# Tuning a nanobody against a Nonomuraea crystallin-domain protein

The target is a Streptomyces killer toxin-like beta/gamma crystallin domain-containing protein from Nonomuraea. The site consists mostly of beta strands, with some loop residues alongside.

Target sequence: MRKRSATLAAAAFALGFTGLTATPALAIDNVVCRDGAGFTEIHNEKRHCFANAGSADVYIADVYKINAGNNNITIIYGEYPNQNHNFKSIQINKWGEETFNPRIFVQDVIIK

Starting nanobody (VHH, 118 residues): QVQLVESGGGLVQAGGSLRLSCAASGSTSSILQMGWYRQAPGKERELVAAIRTFSGRTYYADSVKGRFTISRDNAKNTVYLQMNSLKPEDTAVYYCAALTTTYSDNYWGQGTQVTVSS

All structures and outcomes here come from computation, not from experiment. Numbering is sequential along each chain, without an antibody scheme.

At the start, binder side chains gather around target Ile76 and Phe87, while the CDR3 backbone hydrogen-bonds to target Ser89. Binder Arg52, Arg57 and Asp105 form salt bridges with target Asp108, Asp57 and Lys88, respectively. Each step modifies the parent sequence, meaning the best design so far.

## Step 1: R57K

The binding outlook for R57K is likely neutral. Lysine keeps the salt bridge to target Asp57 and the hydrogen bond to target Tyr59, giving up only arginine's packing against that ring. Either cation seems to serve, and the parent sequence stays.

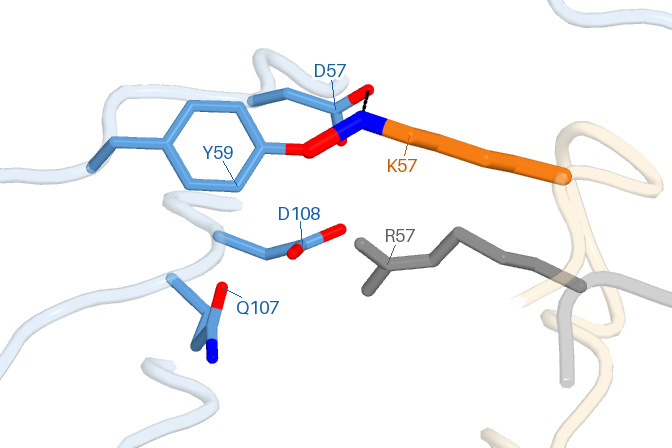
R57K, with the old side chain gray, the new one orange, and target Asp57, Tyr59, Gln107 and Asp108 blue. Dashes in these pictures mark polar contacts in a single prediction; the text follows the consensus of the predictions, so the two can differ.

## Step 2: T101E

The binder with T101E is predicted to outbind the parent sequence. In CDR3, threonine offers just a backbone hydrogen bond to target Gln91. Glutamate lies against target Gln91 and Thr74, hydrogen-bonds to the latter and forms a salt bridge with target Lys112. Its reach and charge probably both help, and we keep it.

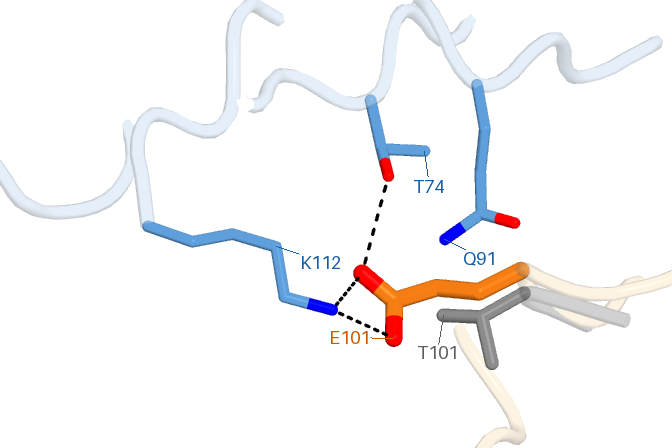
T101E beside target Thr74, Gln91 and Lys112.

## Step 3: R57K

The binder, now carrying Glu101, is again changed by R57K, with no net effect on predicted binding. Lysine trades packing against target Tyr59 for a salt bridge to target Asp57, which arginine lacks in this model. The exchange looks even, so Arg57 remains.

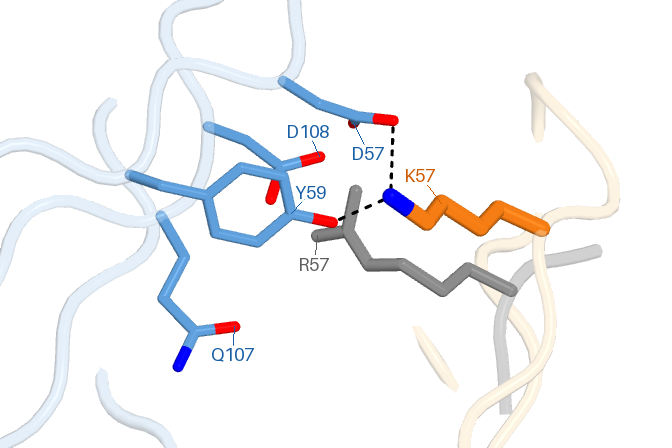
R57K near target Asp57, Tyr59, Gln107 and Asp108.

## Step 4: R57E/L99I

Modelled with the target, the R57E/L99I variant appears to be a far weaker binder. Glu57 still hydrogen-bonds to target Tyr59, but puts a negative charge beside target Asp57. In CDR3, Ile99 loses leucine's contact with target Ser89, and elsewhere binder Tyr59 leaves target Phe87. Repulsion is a plausible cause, although this step cannot separate the substitutions. Both are dropped.

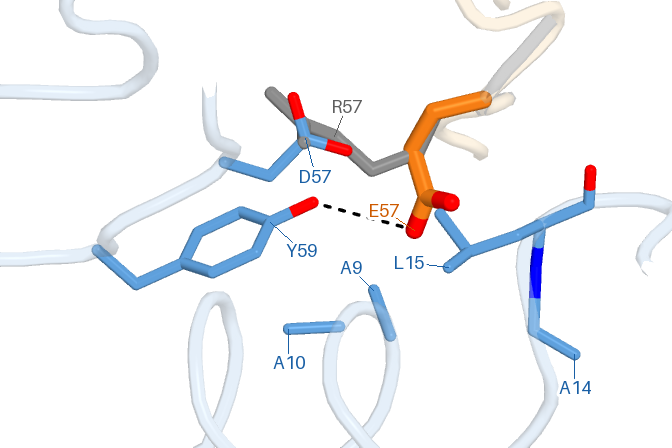
R57E near target Asp57 and Tyr59, with the old binder laid onto the new pose.

## Step 5: R52L/D105Y

For R52L/D105Y, the predicted effect on binding is negative. Binder Arg52 touches target Ile76, hydrogen-bonds to Gln107 and pairs with Asp108, whereas leucine merely rests against Asp108. Binder Tyr105 likewise contacts target Lys88 without aspartate's charge. Losing the salt bridges probably hurts, in unknown shares, and neither substitution is kept.

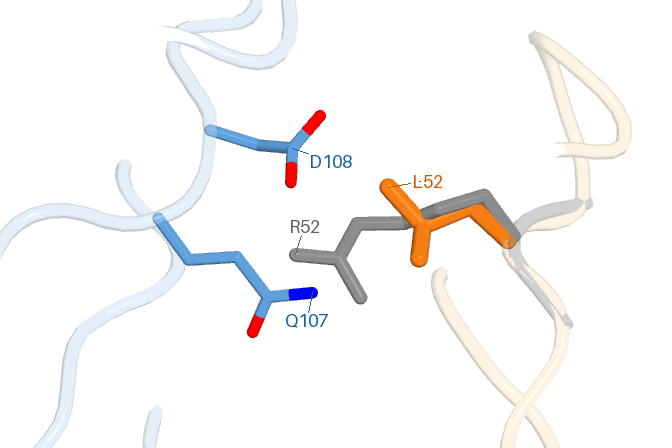
R52L beside target Gln107 and Asp108, with the old binder laid onto the new pose.

## Step 6: L99I

With L99I alone, the binder is expected to underperform the parent sequence. Leucine spans target Phe87, Lys88 and Ser89, but isoleucine reaches only Phe87, and binder Glu101 loses its hydrogen bond to target Thr74. Branching nearer the backbone seems to fit poorly, so Leu99 stays. The larger loss in step 4 suggests that R57E adds its own penalty.

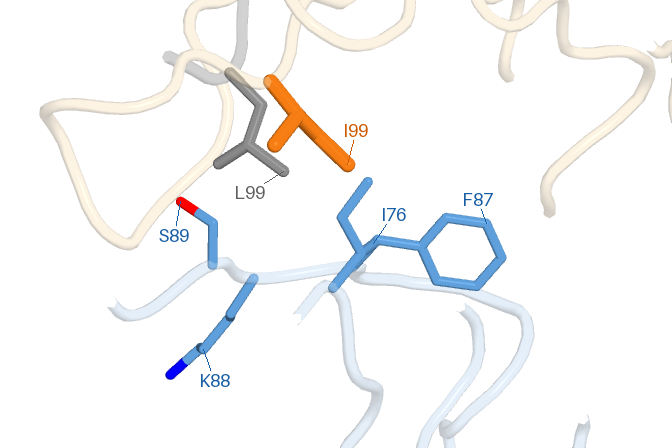
L99I among target Ile76, Phe87, Lys88 and Ser89.

## Step 7: E101P

The substitution is E101P, and what follows is impaired binding in the model. Proline only grazes target Thr74, Ser89 and Gln91, and cannot reproduce glutamate's hydrogen bond to Thr74 or salt bridge to target Lys112. This supports a role for the carboxylate, which we retain.

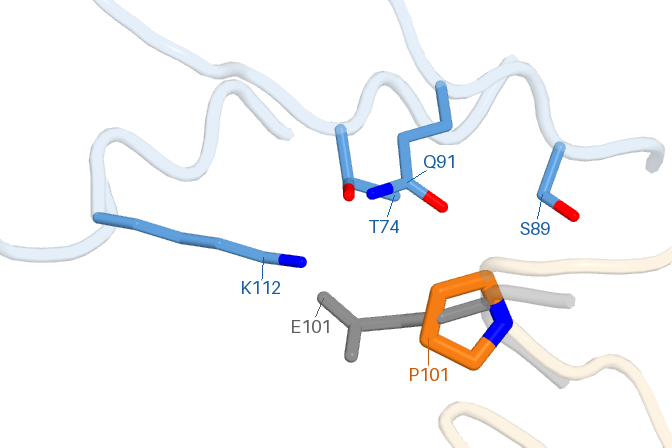
E101P with target Thr74, Ser89, Gln91 and Lys112.

## Step 8: Y59I

In the modelled complex, the Y59I variant looks like a stronger binder. Both side chains at this CDR2 position lean on target Phe87. The new contacts arise elsewhere: binder Leu32 meets target Thr74, and binder Leu99 meets target Ile76. Perhaps the smaller residue lets the surfaces settle together. Y59I joins the parent sequence.

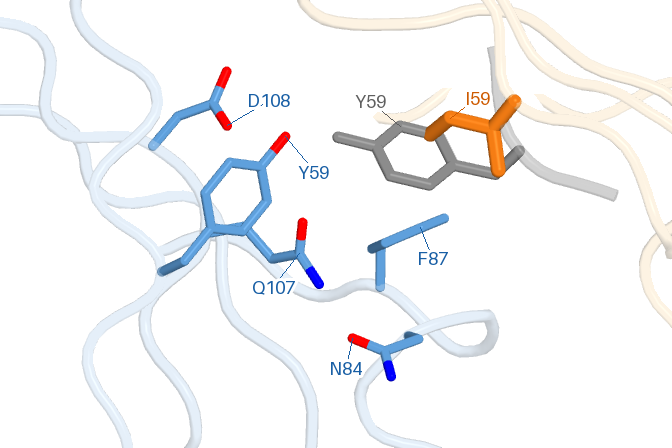
Binder substitution Y59I with target Tyr59, Asn84, Phe87, Gln107 and Asp108.

## Step 9: L32T

The computed binding outlook for L32T is strongly negative. This CDR1 leucine covers target Thr74 and Ile76, while threonine instead hydrogen-bonds to target Ser89. Binder Leu99 also loses target Ile76, and binder Tyr103 its backbone bond to Ser89. The new polar contact apparently cannot replace the hydrophobic cover, so Leu32 stays.

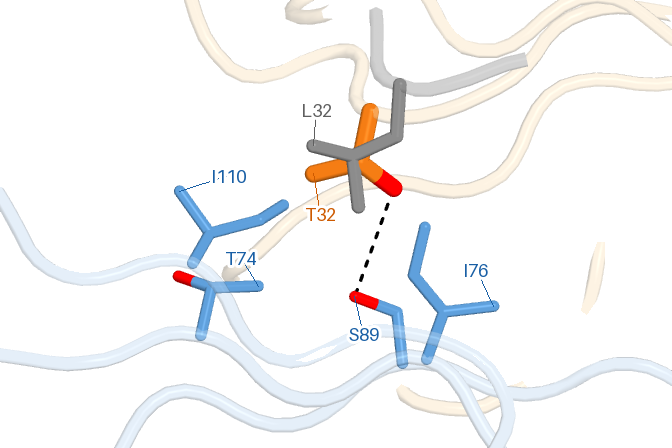
L32T among target Thr74, Ile76, Ser89 and Ile110.

## Step 10: S55D/T102V

The binder with S55D/T102V is predicted to fall short of the parent sequence. Asp55 hydrogen-bonds to target Ser55, where the binder's serine has no lasting contact, and Val102, like threonine, only brushes target Gln91. Binder Arg52 gains a salt bridge to target Asp57, but framework contacts around target His85 rearrange and binder Gln33 leaves target Phe87. No single cause stands out, and the pair is dropped.

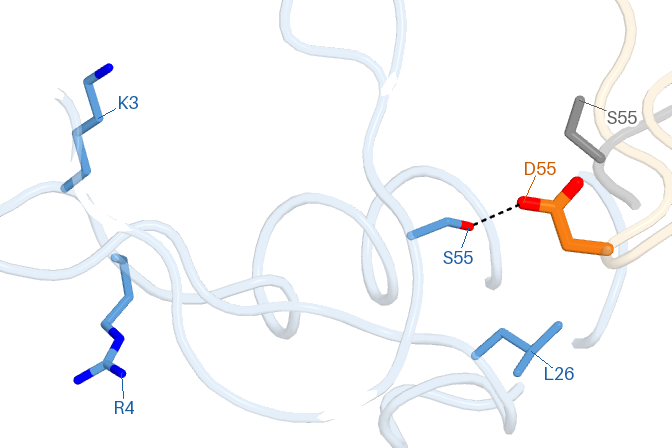
Binder substitution S55D with target Lys3, Arg4, Leu26 and Ser55.

## Step 11: D105W

The binder is changed by D105W, and predicted binding weakens. Tryptophan lies against target Lys88 but forfeits the salt bridge, and renewed packing of binder Glu101 against target Thr74 does not compensate. Charge pairing seems more useful here than aromatic bulk, consistent with step 5. Asp105 remains.

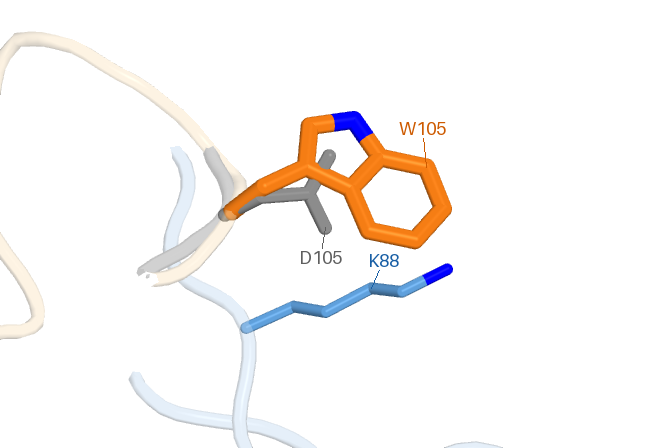
D105W beside target Lys88.

## Step 12: S55N/Y103K

The S55N/Y103K variant, as modelled, seems to bind more strongly. Unlike serine, Asn55 skims target Ser55, Asp57 and Asp108, while Lys103 preserves tyrosine's backbone hydrogen bond to target Ser89. Binder Phe54 gains contact with target Ile76 and Asp108, which may explain the improvement. Neither substitution can be credited alone, and both go forward.

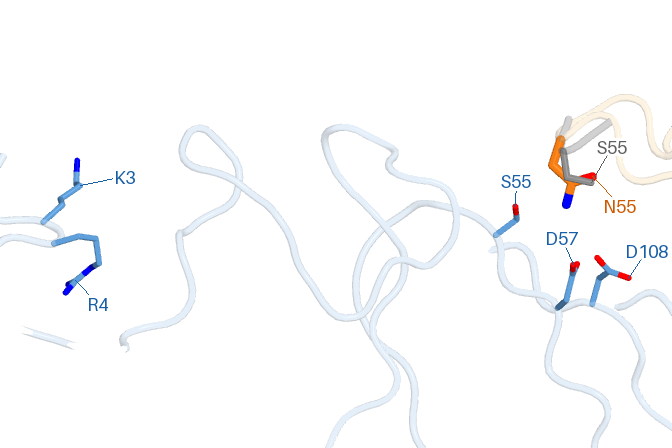
Binder substitution S55N with target Lys3, Arg4, Ser55, Asp57 and Asp108.

## Step 13: S29D/N106L

The expected effect of S29D/N106L on binding is neutral. Binder position 29 has no stable target contact either way, and Leu106 is as marginal to target Phe87 as asparagine is. Binder Arg52 gains a hydrogen bond to target Gln107 and binder Glu101 packing against target Thr74, without evident benefit. The parent sequence stands.

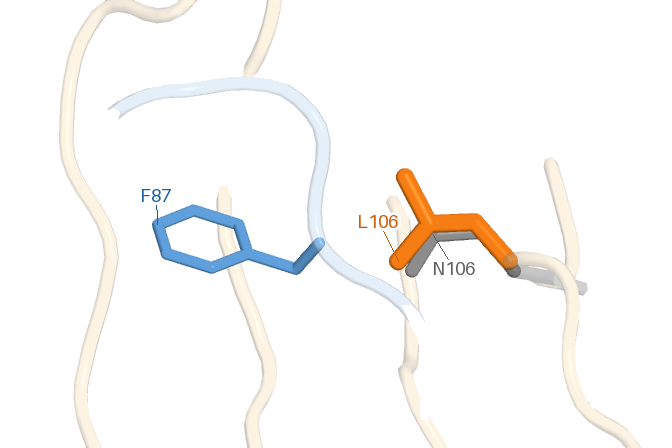
N106L near target Phe87.

## Step 14: S30T

The binder with S30T is predicted to match the parent sequence. Neither serine nor threonine at this CDR1 position engages the target consistently, so the added methyl presumably has nothing to act on. It is not adopted.

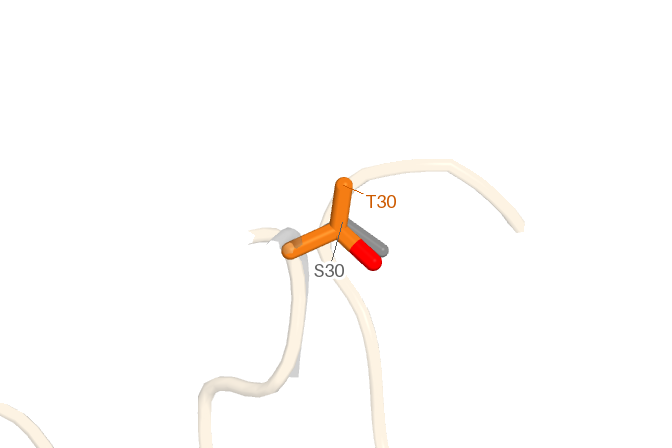
S30T, with no target residue close enough to draw.

## Step 15: S29D/S30T

Combining the substitutions as S29D/S30T has no net effect on computed binding. Both positions still lack a regular partner, and the loss of binder Glu101's hydrogen bond to target Thr74 carries no apparent cost. The serines stay.

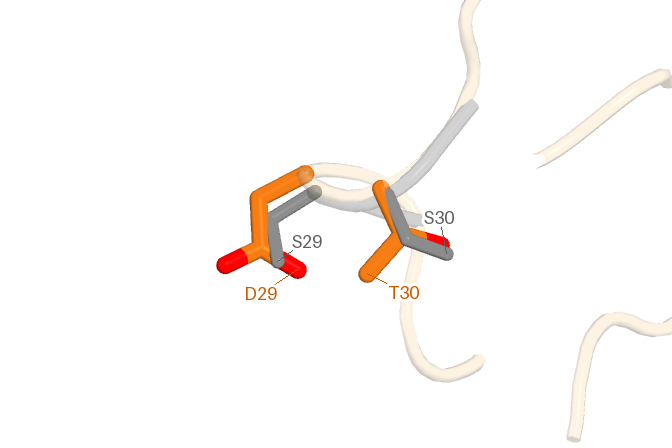
S29D/S30T, with no target residue near enough to show.

## Step 16: R52L/L99A

Modelling makes R52L/L99A look like a far weaker binder. In the parent sequence, Arg52 pairs with target Asp108 and Leu99 lies along target Phe87, Lys88 and Ser89. The variant cannot be placed reliably, so its contacts are unknown. Removing the charge and the hydrophobic bulk together may leave too little to hold it, and we keep neither change.

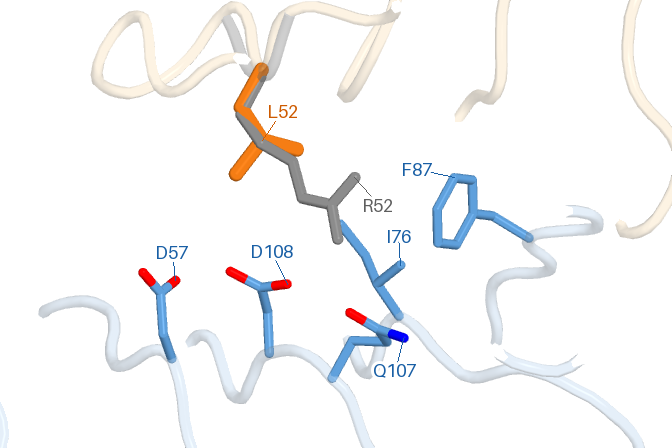
R52L with target Asp57, Ile76, Phe87, Gln107 and Asp108, the variant laid onto the earlier design's pose.

## Step 17: Q33T/N106L

The predicted binding outlook for Q33T/N106L is positive. In CDR1, Thr33 gives up glutamine's contact with target Phe87 and just grazes target Ile76, while Leu106 remains peripheral to Phe87. Binder Ala50 now reaches Phe87, Arg52 bonds to target Gln107, and Glu101 rests against target Thr74 as Leu32 leaves it. A shorter residue 33 may make room for this. Step 13 points toward Q33T, though it is not tested alone. Both substitutions are kept.

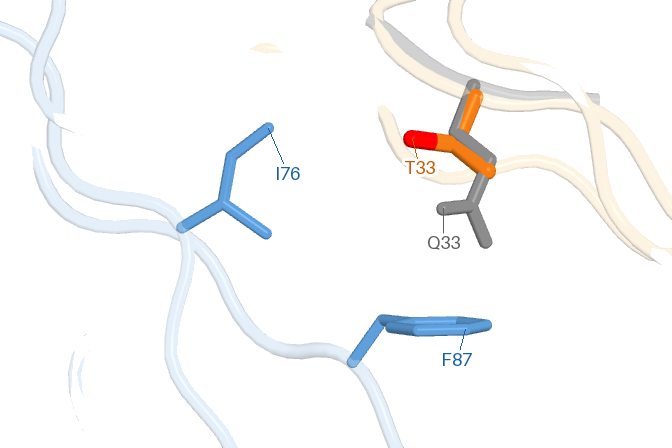
Q33T beside target Ile76 and Phe87.

## Step 18: L106F

The binder with L106F is expected to underperform the parent sequence. Phenylalanine makes fuller contact with target Phe87 than leucine does, but binder Ala50 loses that ring. The added bulk may disturb the surrounding fit, so Leu106 stays.

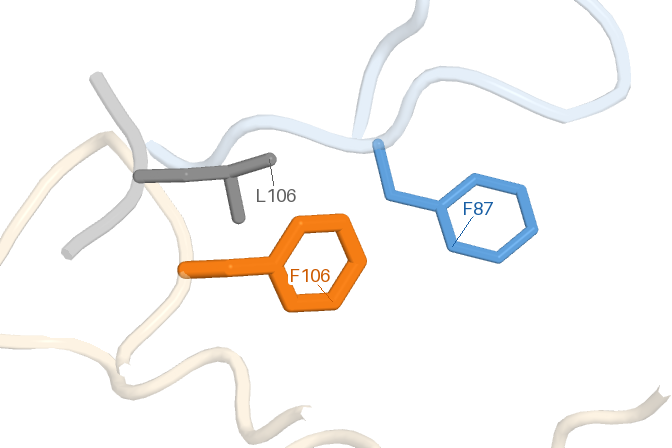
L106F beside target Phe87.

## The final design and what the target wants

The best design comes from step 17 and carries Q33T/S55N/Y59I/T101E/Y103K/N106L. It is predicted to bind far better than the start, with a confidently modelled interface.

Final sequence: QVQLVESGGGLVQAGGSLRLSCAASGSTSSILTMGWYRQAPGKERELVAAIRTFNGRTIYADSVKGRFTISRDNAKNTVYLQMNSLKPEDTAVYYCAALTETKSDLYWGQGTQVTVSS

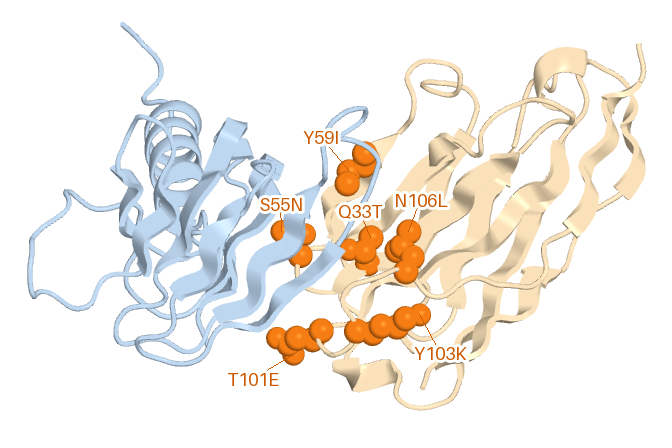
The final complex, with the target pale blue, the binder pale orange and side chains that differ from the start as orange spheres.

The predictions favor hydrophobic cover over target Ile76 and Phe87, supplied by binder Leu32, Leu47, Ala50, Phe54, Ile59 and Leu99, next to a CDR3 backbone hydrogen-bonded to target Ser89. Around this they favor complementary charges: Arg52 for target Asp108, arginine or lysine at 57 for target Asp57, Glu101 for target Lys112 and Asp105 for target Lys88. Compact residues at binder positions 59 and probably 33 suit the fit, while the changes tried at 29 and 30 make little difference.

They disfavor threonine at binder position 32, isoleucine at 99, proline at 101 and bulky aromatics at 105 or 106. Judging from paired substitutions, an acid at 57 and the loss of Arg52's charge are also best avoided.